A binder for this site on a transcriptional regulatory protein from Alphaproteobacteria had two kinds of chemistry to satisfy. The mostly helical surface offered aromatic and aliphatic side chains that could be buried away from water, but alongside them sat histidines, arginines and an asparagine, polar groups that are costly to cover unless they get hydrogen-bonding partners in return.

The target sequence: MSRLIALMRERHAENLSLDQLAGLAGLTSFQLIGLFKRTVGLTPHAYLVHIRLNAACHFLRRGHSLADSALAAGFCDQAALNKHFRRCYGITPLQFAQAVRAG

The starting design, a 91-residue minibinder: SRAEIEASLAEIQRYIPDARVLPPKEVPPRPADLAGGSDNIRRYAFVLRDDAGNIYLAFVLVRDGRPRVQELLAVPSSDSDVGKDNRIPVQ

Structure prediction before any mutation:
């Protein structure tokens, strides 16, 4: 699955469906989820969100706006970034940006 | 508490010895953290910088006064690192 993981990393901002990923791996979507959880420790969707949040942090530390960072990372909008960032990290993207600017 | 934050930083420094903490935030425990049944849990999100200027996110659960690093993430330092798995292994 290294090739599939590399594809998801390279194309994290794109709309990659579970069906597309499963098709590339020669698996059903159910089989892919199970294999991905065993290999990566996350579901395919959770991993994609993880990569996107990682990218958003990069853009935020570089001084991009919250809105620009959301789109560049592959989120639909700033609200989607806020929702996933808070759910996964427990802080807001603004709190993160302010912390890195203060230091 | 300050004592918990200091203990948490010490635990983080086992992984990143030169880590300096920016003001941490108390964050909600995850649902799985609550399954342990203890009333003495707190969770903190740390934004950290090392001497080289790298930025990290660390999540620490303090249970009964004992900190444990749950997750340690490296923020990409260059455009070419964007999208790579940024999880640093923790015990």
């Amino acid at each position: 699955m290294s090739r599939l993981i590399a594809l998801m990393r390279e194309r994290h901002a794109e709309n990659l469906s579970l069906d597309q990923l499963a098709g590339l791996a020669g698996l059903t979507s159910f089989q892919l989820i199970g294999l991905f959880k065993r290999t990566v420790g996350l579901t395919p969707h959770a991993y994609l969100v993880h990569i996107r949040l990682n990218a958003a942090c990069h853009f935020l530390r570089r001084g991009h706006s919250l809105a620009d960072s959301a789109l560049a990372a592959g989120f639909c909008d700033q609200a989607a970034l806020n929702k996933h960032f808070r759910r996964c990290y427990g802080i807001t993207p603004l709190q993160f940006a302010q912390a890195v600017r203060a230091g | 508490s300050r004592a918990e934050i200091e203990a948490s930083l010490a635990e983080i420094q086992r992984y990143i010895p030169d880590a300096r903490v920016l003001p941490p935030k108390e964050v909600p425990p995850r649902p799985a953290d609550l399954a342990g049944g203890s009333d003495n849990i707190r969770r903190y999100a740390f934004v950290l910088r090392d001497d080289a200027g790298n930025i990290y996110l660390a999540f620490v659960l303090v249970r009964d006064g004992r900190p444990r690093v749950q997750e340690l993430l490296a923020v990409p330092s260059s455009d070419s690192d964007v999208g790579k798995d940024n999880r640093i292994p923790v015990q």

All the structures and binding effects described here came from computational prediction, with nothing measured at the bench.

The starting binder laid its strands across the hydrophobic part of the site, where its Val47, Ile55, Leu57, Phe59 and Leu73 gathered around target Tyr89 and Phe96. A long binder loop, including Val75 through Arg87, followed the more polar stretch around target His50, Asn54, His58 and Arg61. Each step was made on the running best and compared with it, and swaps were carried forward only if the variant ranked higher.

The first step, P24V, left the ranking about where it was. Position 24 lay in the binder's first strand, and neither proline nor valine made lasting contact with the target. Nearby, binder Leu22 reached target Val100 and binder Pro23 reached target Ala99, but these and other shifts brought no net benefit.

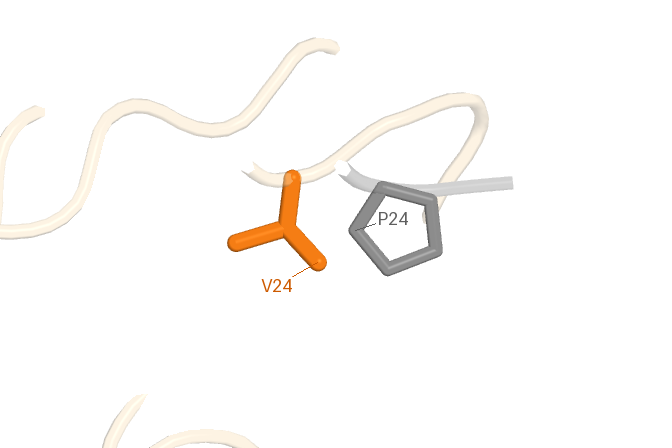
The P24V swap, with the old side chain in gray and the new in orange; target residues, blue in the close-ups, were too distant to draw here. The close-ups each come from a single predicted structure, whose polar contacts are dashed; the text follows the consensus of the predictions, so the two can differ.

With D39G, the design again ranked about level. The swap removed a negative charge from a binder loop and allowed its backbone more freedom, at a position that engaged the target in neither form. Elsewhere, binder Arg49 picked up a hydrogen bond to the backbone of target Gly103, to no evident advantage.

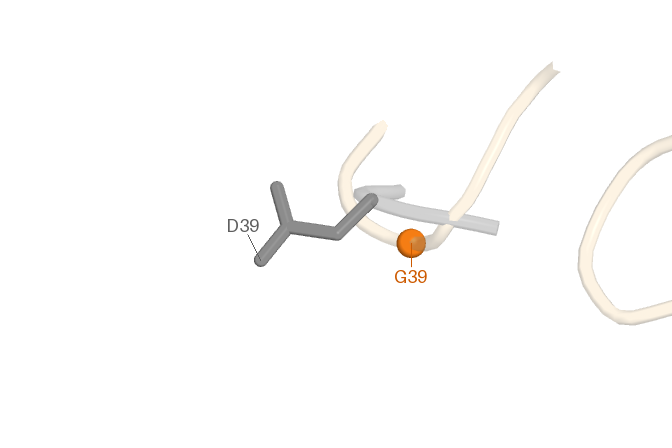
D39G on the binder, with no target residue near enough to show.

A32E made no appreciable difference to the ranking either. Alanine and glutamate are both comfortable in helices, and at this spot in the binder's second helix neither had a steady partner on the target.

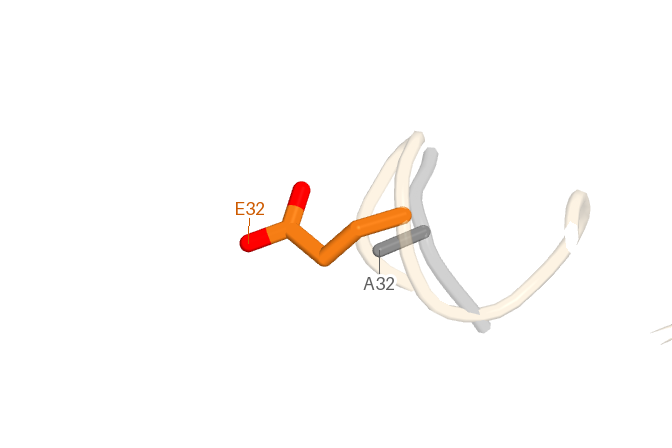
The binder's A32E swap, with no target residue in drawing range.

Step four combined I55W, V82N and K84Q, and ranked far lower. Binder Ile55, in the third strand, had rested against target Arg61 and Phe96. In the long loop, Val82 had covered target Ala55 and His58, while Lys84 only grazed target Arg9 and Asn54. The variant could not be placed reliably on the target, so its contacts were unknown. Tryptophan may have been too bulky, or asparagine too polar to replace valine, but no single swap could be blamed.

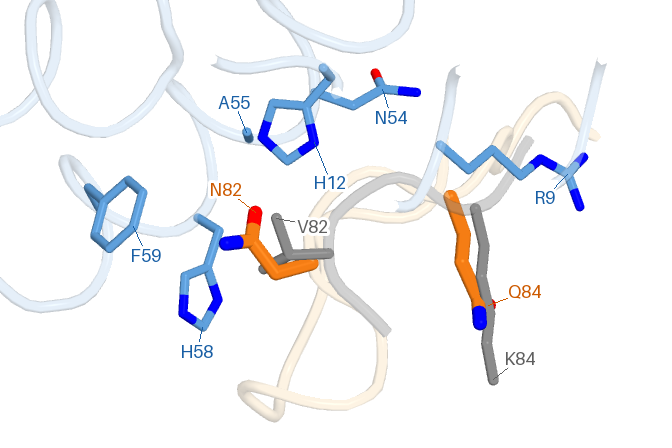
V82N and K84Q beside target Arg9, His12, Asn54, Ala55, His58 and Phe59.

D79Y, in the same loop, ranked lower than the running best. Binder Asp79 had formed a hydrogen bond with target His58. Tyrosine bonded to target His12 instead and leaned on that residue, His58 and Phe59. Meanwhile, binder Pro76 lost both its packing and its backbone hydrogen bond with target His58. The large ring apparently found new partners at the expense of the loop's existing fit.

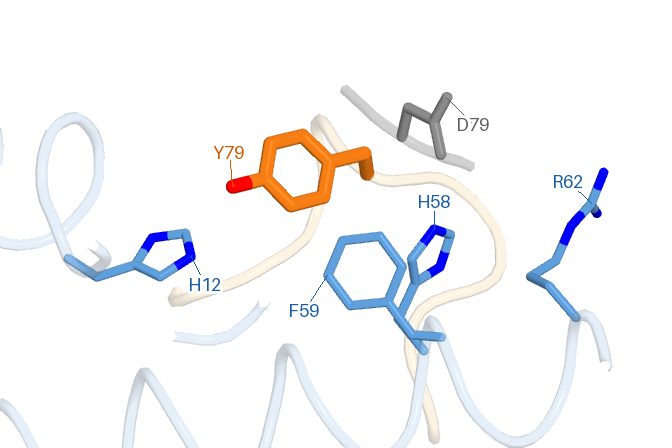
D79Y among target His12, His58, Phe59 and Arg62.

Next came L22K, G83I and D85N together, and the design ranked far lower. Binder Leu22 had touched target Ala99 from the first strand. In the loop, Asp85 had hydrogen-bonded to target His50, and Gly83 had skimmed target Arg9, His12, Ile51 and Asn54. No trustworthy arrangement of the new complex emerged. Adding charge at a hydrophobic contact and crowding a branched side chain into glycine's place were both plausible causes, as was the loss of aspartate's charge.

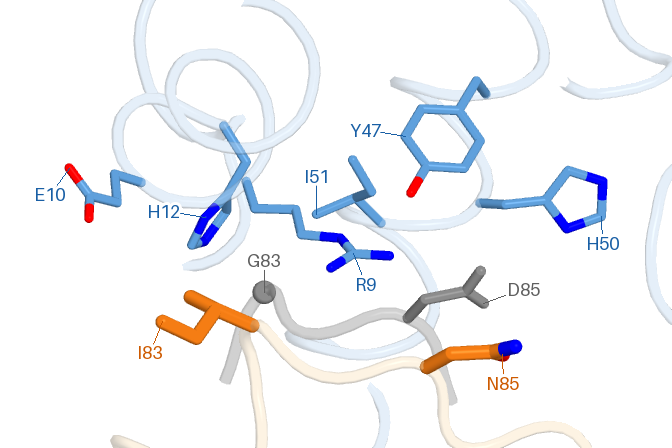
G83I and D85N with target Arg9, Glu10, His12, Tyr47, His50 and Ile51.

Step seven, D79I, ranked lower. Isoleucine settled against target Phe59, but its side chain could not replace the aspartate's hydrogen bond to target His58. Farther along the binder loop, Asn86 and Arg87 lost contacts too. Both this variant and the tyrosine one gained a backbone hydrogen bond from binder Gly83 to target Asn54, yet both fell behind, suggesting that a short polar link to His58 mattered more than added hydrophobic surface.

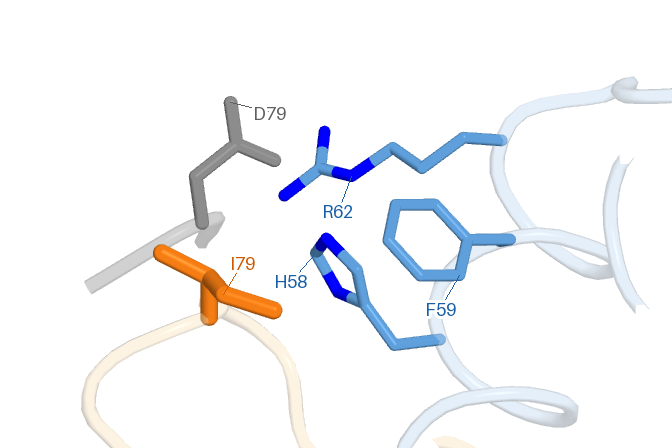
D79I next to target His58, Phe59 and Arg62.

The V27E variant ranked about even with the running best. Binder Val27 had sat in a loop against target Gly90, and glutamate gave up that contact, while binder Lys25 came away from target Ile91. Across the interface, binder Asp85 gained a salt bridge with target Arg9. Gains and losses may have offset each other, or the valine may have contributed little to begin with.

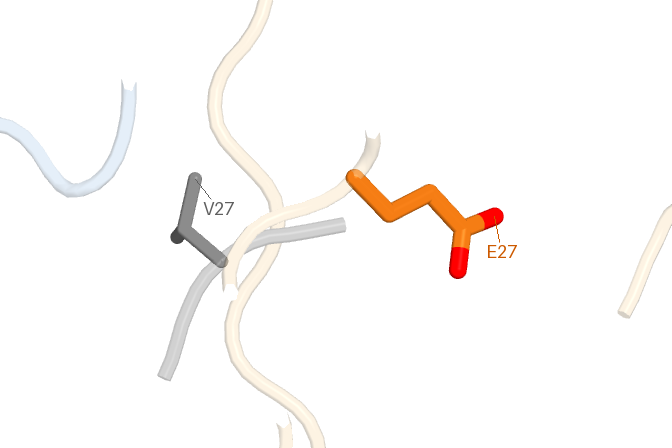
V27E, with the old binder laid onto the new pose and no target residue close enough to draw.

Combining D79P, G83H and N86F sent the design far lower in the ranking. All three lay in the binder's long loop, where Asp79 had bonded to target His58, Asn86 had bonded to target His50 and Asn54, and Gly83 had passed close to the surface. The prediction gave no dependable placement for the variant. Proline and phenylalanine side chains cannot supply those hydrogen bonds, and histidine needs much more room than glycine, so any of the three could have contributed.

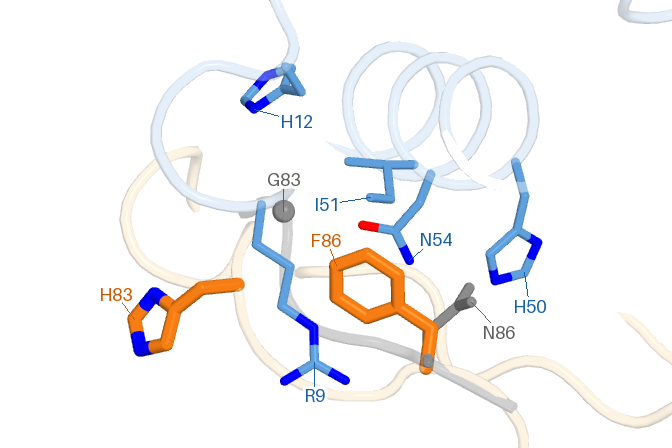
G83H and N86F, with the variant laid onto the earlier design's pose, near target Arg9, His12, His50, Ile51 and Asn54.

Step ten brought together P24V, A32E and A45V, and ranked higher. Binder positions 24 and 32 still had no steady contacts, and position 45, in the second strand, only brushed target Tyr89 and Ile91 as either alanine or valine. As with P24V alone, binder Leu22 gained target Val100 and binder Pro23 gained target Ala99, while binder Val75 left target Arg61. Binder Val47 also lost touch with Ala99.

Since P24V and A32E had each been neutral, the benefit presumably involved A45V, alone or in concert with them. Valine favors strands and may have steadied the sheet, though the contacts did not explain the result. All three swaps entered the running best.

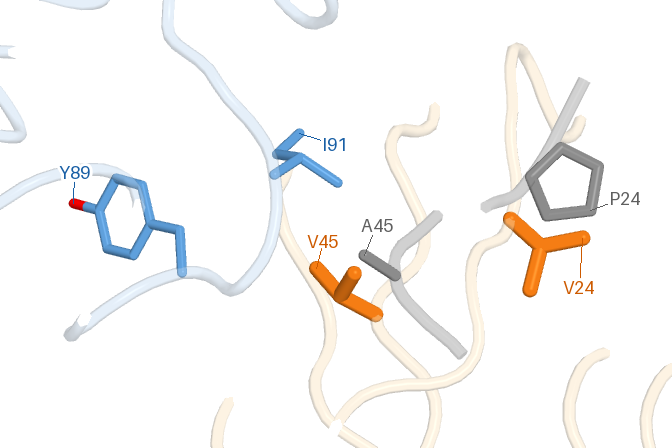
A45V and P24V, shown with target Tyr89 and Ile91.

On that background, R87N ranked higher and was kept. Binder Arg87 had lain against target His50 and hydrogen-bonded to the backbone of target Val40, whereas asparagine held on to nothing consistently. The rest of the loop changed partners: the backbones of binder Gly83 and Lys84 now bonded to target Arg9, binder Val75 met target His58, and binder Asn86 released His50. Giving up the arginine's reach may have let the loop settle around Arg9, whose side chain is well suited to donating hydrogen bonds to backbone carbonyls.

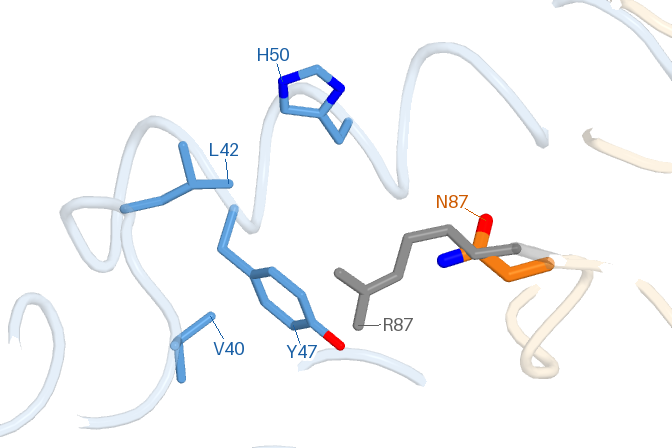
R87N alongside target Val40, Leu42, Tyr47 and His50.

P23F, in the binder's first strand, also ranked higher and joined the running best. Proline had touched target Ala99, and phenylalanine kept that contact while extending to target Gln95. The larger side chain probably covered more of this target helix, enough to outweigh a lost hydrogen bond between binder Arg49 and the backbone of target Val100.

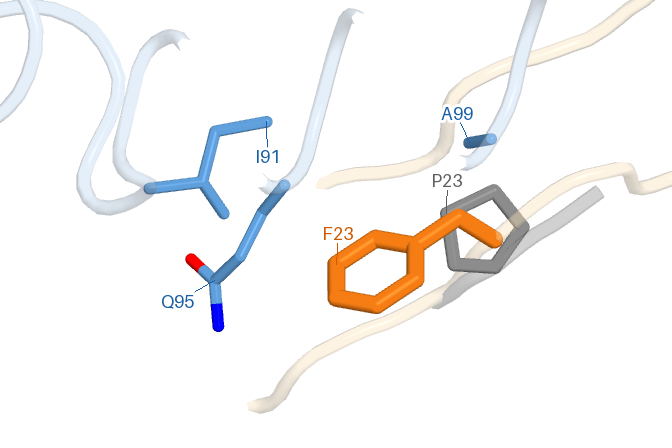
P23F with target Ile91, Gln95 and Ala99.

The ranking held steady with N86S. Binder Asn86 had been resting on target Asn54, which the shorter serine scarcely reached. By this stage the loop asparagine no longer made its original hydrogen bonds, which may be why trimming it cost so little.

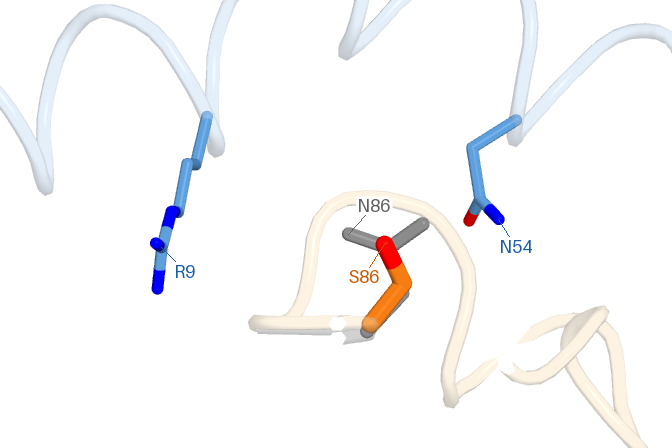
N86S near target Arg9 and Asn54.

Step fourteen, the reversal E32A, ranked about the same. Neither residue engaged the target from the binder's second helix, adding to the evidence that the glutamate had been a passenger in step ten. With no improvement to displace it, Glu32 stayed.

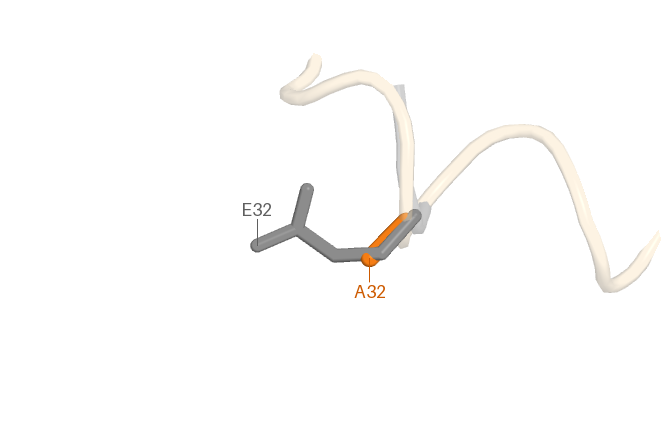
E32A on the binder, with no target residue close enough to appear.

Swapping one positive residue for another, K84R, produced a similar rank. Lysine and arginine both hydrogen-bonded to target Arg9 through the binder loop's backbone, so the contact used atoms that the swap left intact.

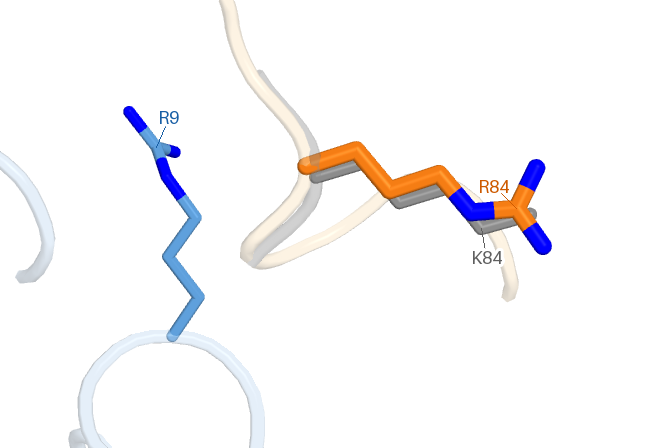
K84R and target Arg9.

S78V ranked neither clearly higher nor lower. This binder loop position made only glancing contact with target His58 before and after, so there was seemingly little for either a hydroxyl or a small hydrophobic group to do.

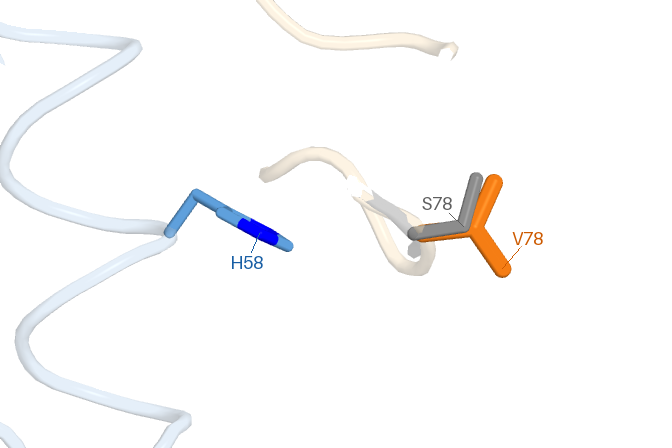
S78V beside target His58.

F23M came out roughly tied with the running best. Methionine preserved the first strand's contacts with target Gln95 and Ala99 and added target Ile91. An aromatic ring thus appeared unnecessary, since a flexible hydrophobic side chain of similar reach served as well. The binder retained Phe23.

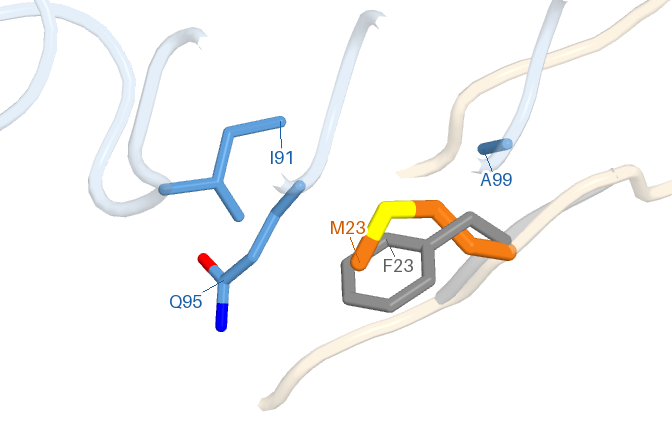
F23M against target Ile91, Gln95 and Ala99.

Step eighteen joined V47I, D79E and G83D, and ranked lower. In the binder's second strand, Ile47 kept valine's contact with target Phe96 and added target Ile91. Binder Asp79 had by now both a hydrogen bond to target His58 and a salt bridge with target Arg62, and the longer glutamate made neither despite having the same charge. Binder Asp83 lay against target Arg9 but lacked glycine's backbone hydrogen bond to it. The loss of these polar links was a likely cause, although the swaps were not tested separately.

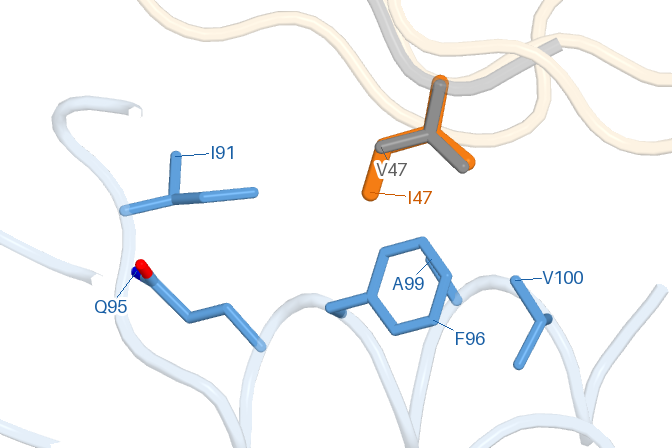
V47I amid target Ile91, Gln95, Phe96, Ala99 and Val100.

The best design overall was therefore the one from step twelve, carrying P23F, P24V, A32E, A45V and R87N. It ranked far higher than the start, and its interface was predicted with confidence.

Its sequence: SRAEIEASLAEIQRYIPDARVLFVKEVPPRPEDLAGGSDNIRRYVFVLRDDAGNIYLAFVLVRDGRPRVQELLAVPSSDSDVGKDNNIPVQ

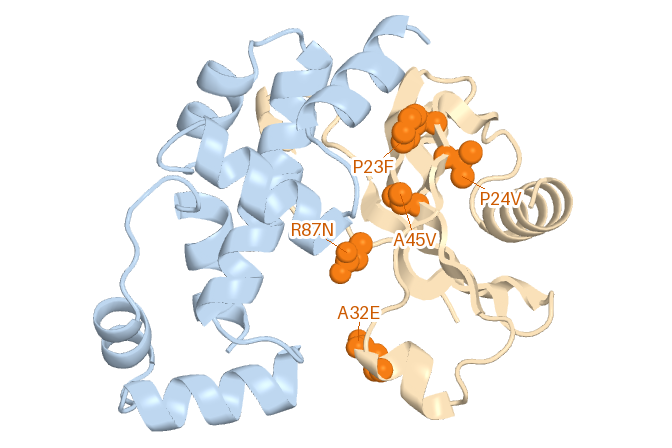
The whole final complex, with the target in pale blue, the binder in pale orange and side chains that differ from the start as orange spheres.

For this target, the predictions favored a hydrophobic sheet face paired with a closely fitted polar loop. Binder Val47, Ile55, Leu57, Phe59 and Leu73 covered the region around target Tyr89 and Phe96. At its edge, binder Leu22 and a large hydrophobic residue at 23, phenylalanine or methionine, covered the target helix bearing Gln95, Ala99 and Val100. In the loop, the favored arrangement put compact nonpolar residues at binder positions 75, 76 and 82 around target His58, and aspartate at 79 against target His58 and Arg62. Target Arg9 was met by the binder's Asp85 and the backbone of its Gly83 and Lys84.

The predictions argued against replacing binder Asp79 with a hydrophobic or aromatic residue, and preferred asparagine to arginine at 87. Every variant that altered Gly83 ranked lower, as did those with glutamate at 79, tryptophan at 55, asparagine at 82 or lysine at 22, though these warnings came only from combined swaps. Binder positions 32, 39 and 78 were indifferent to the substitutions tried, and looked like the safer places to vary.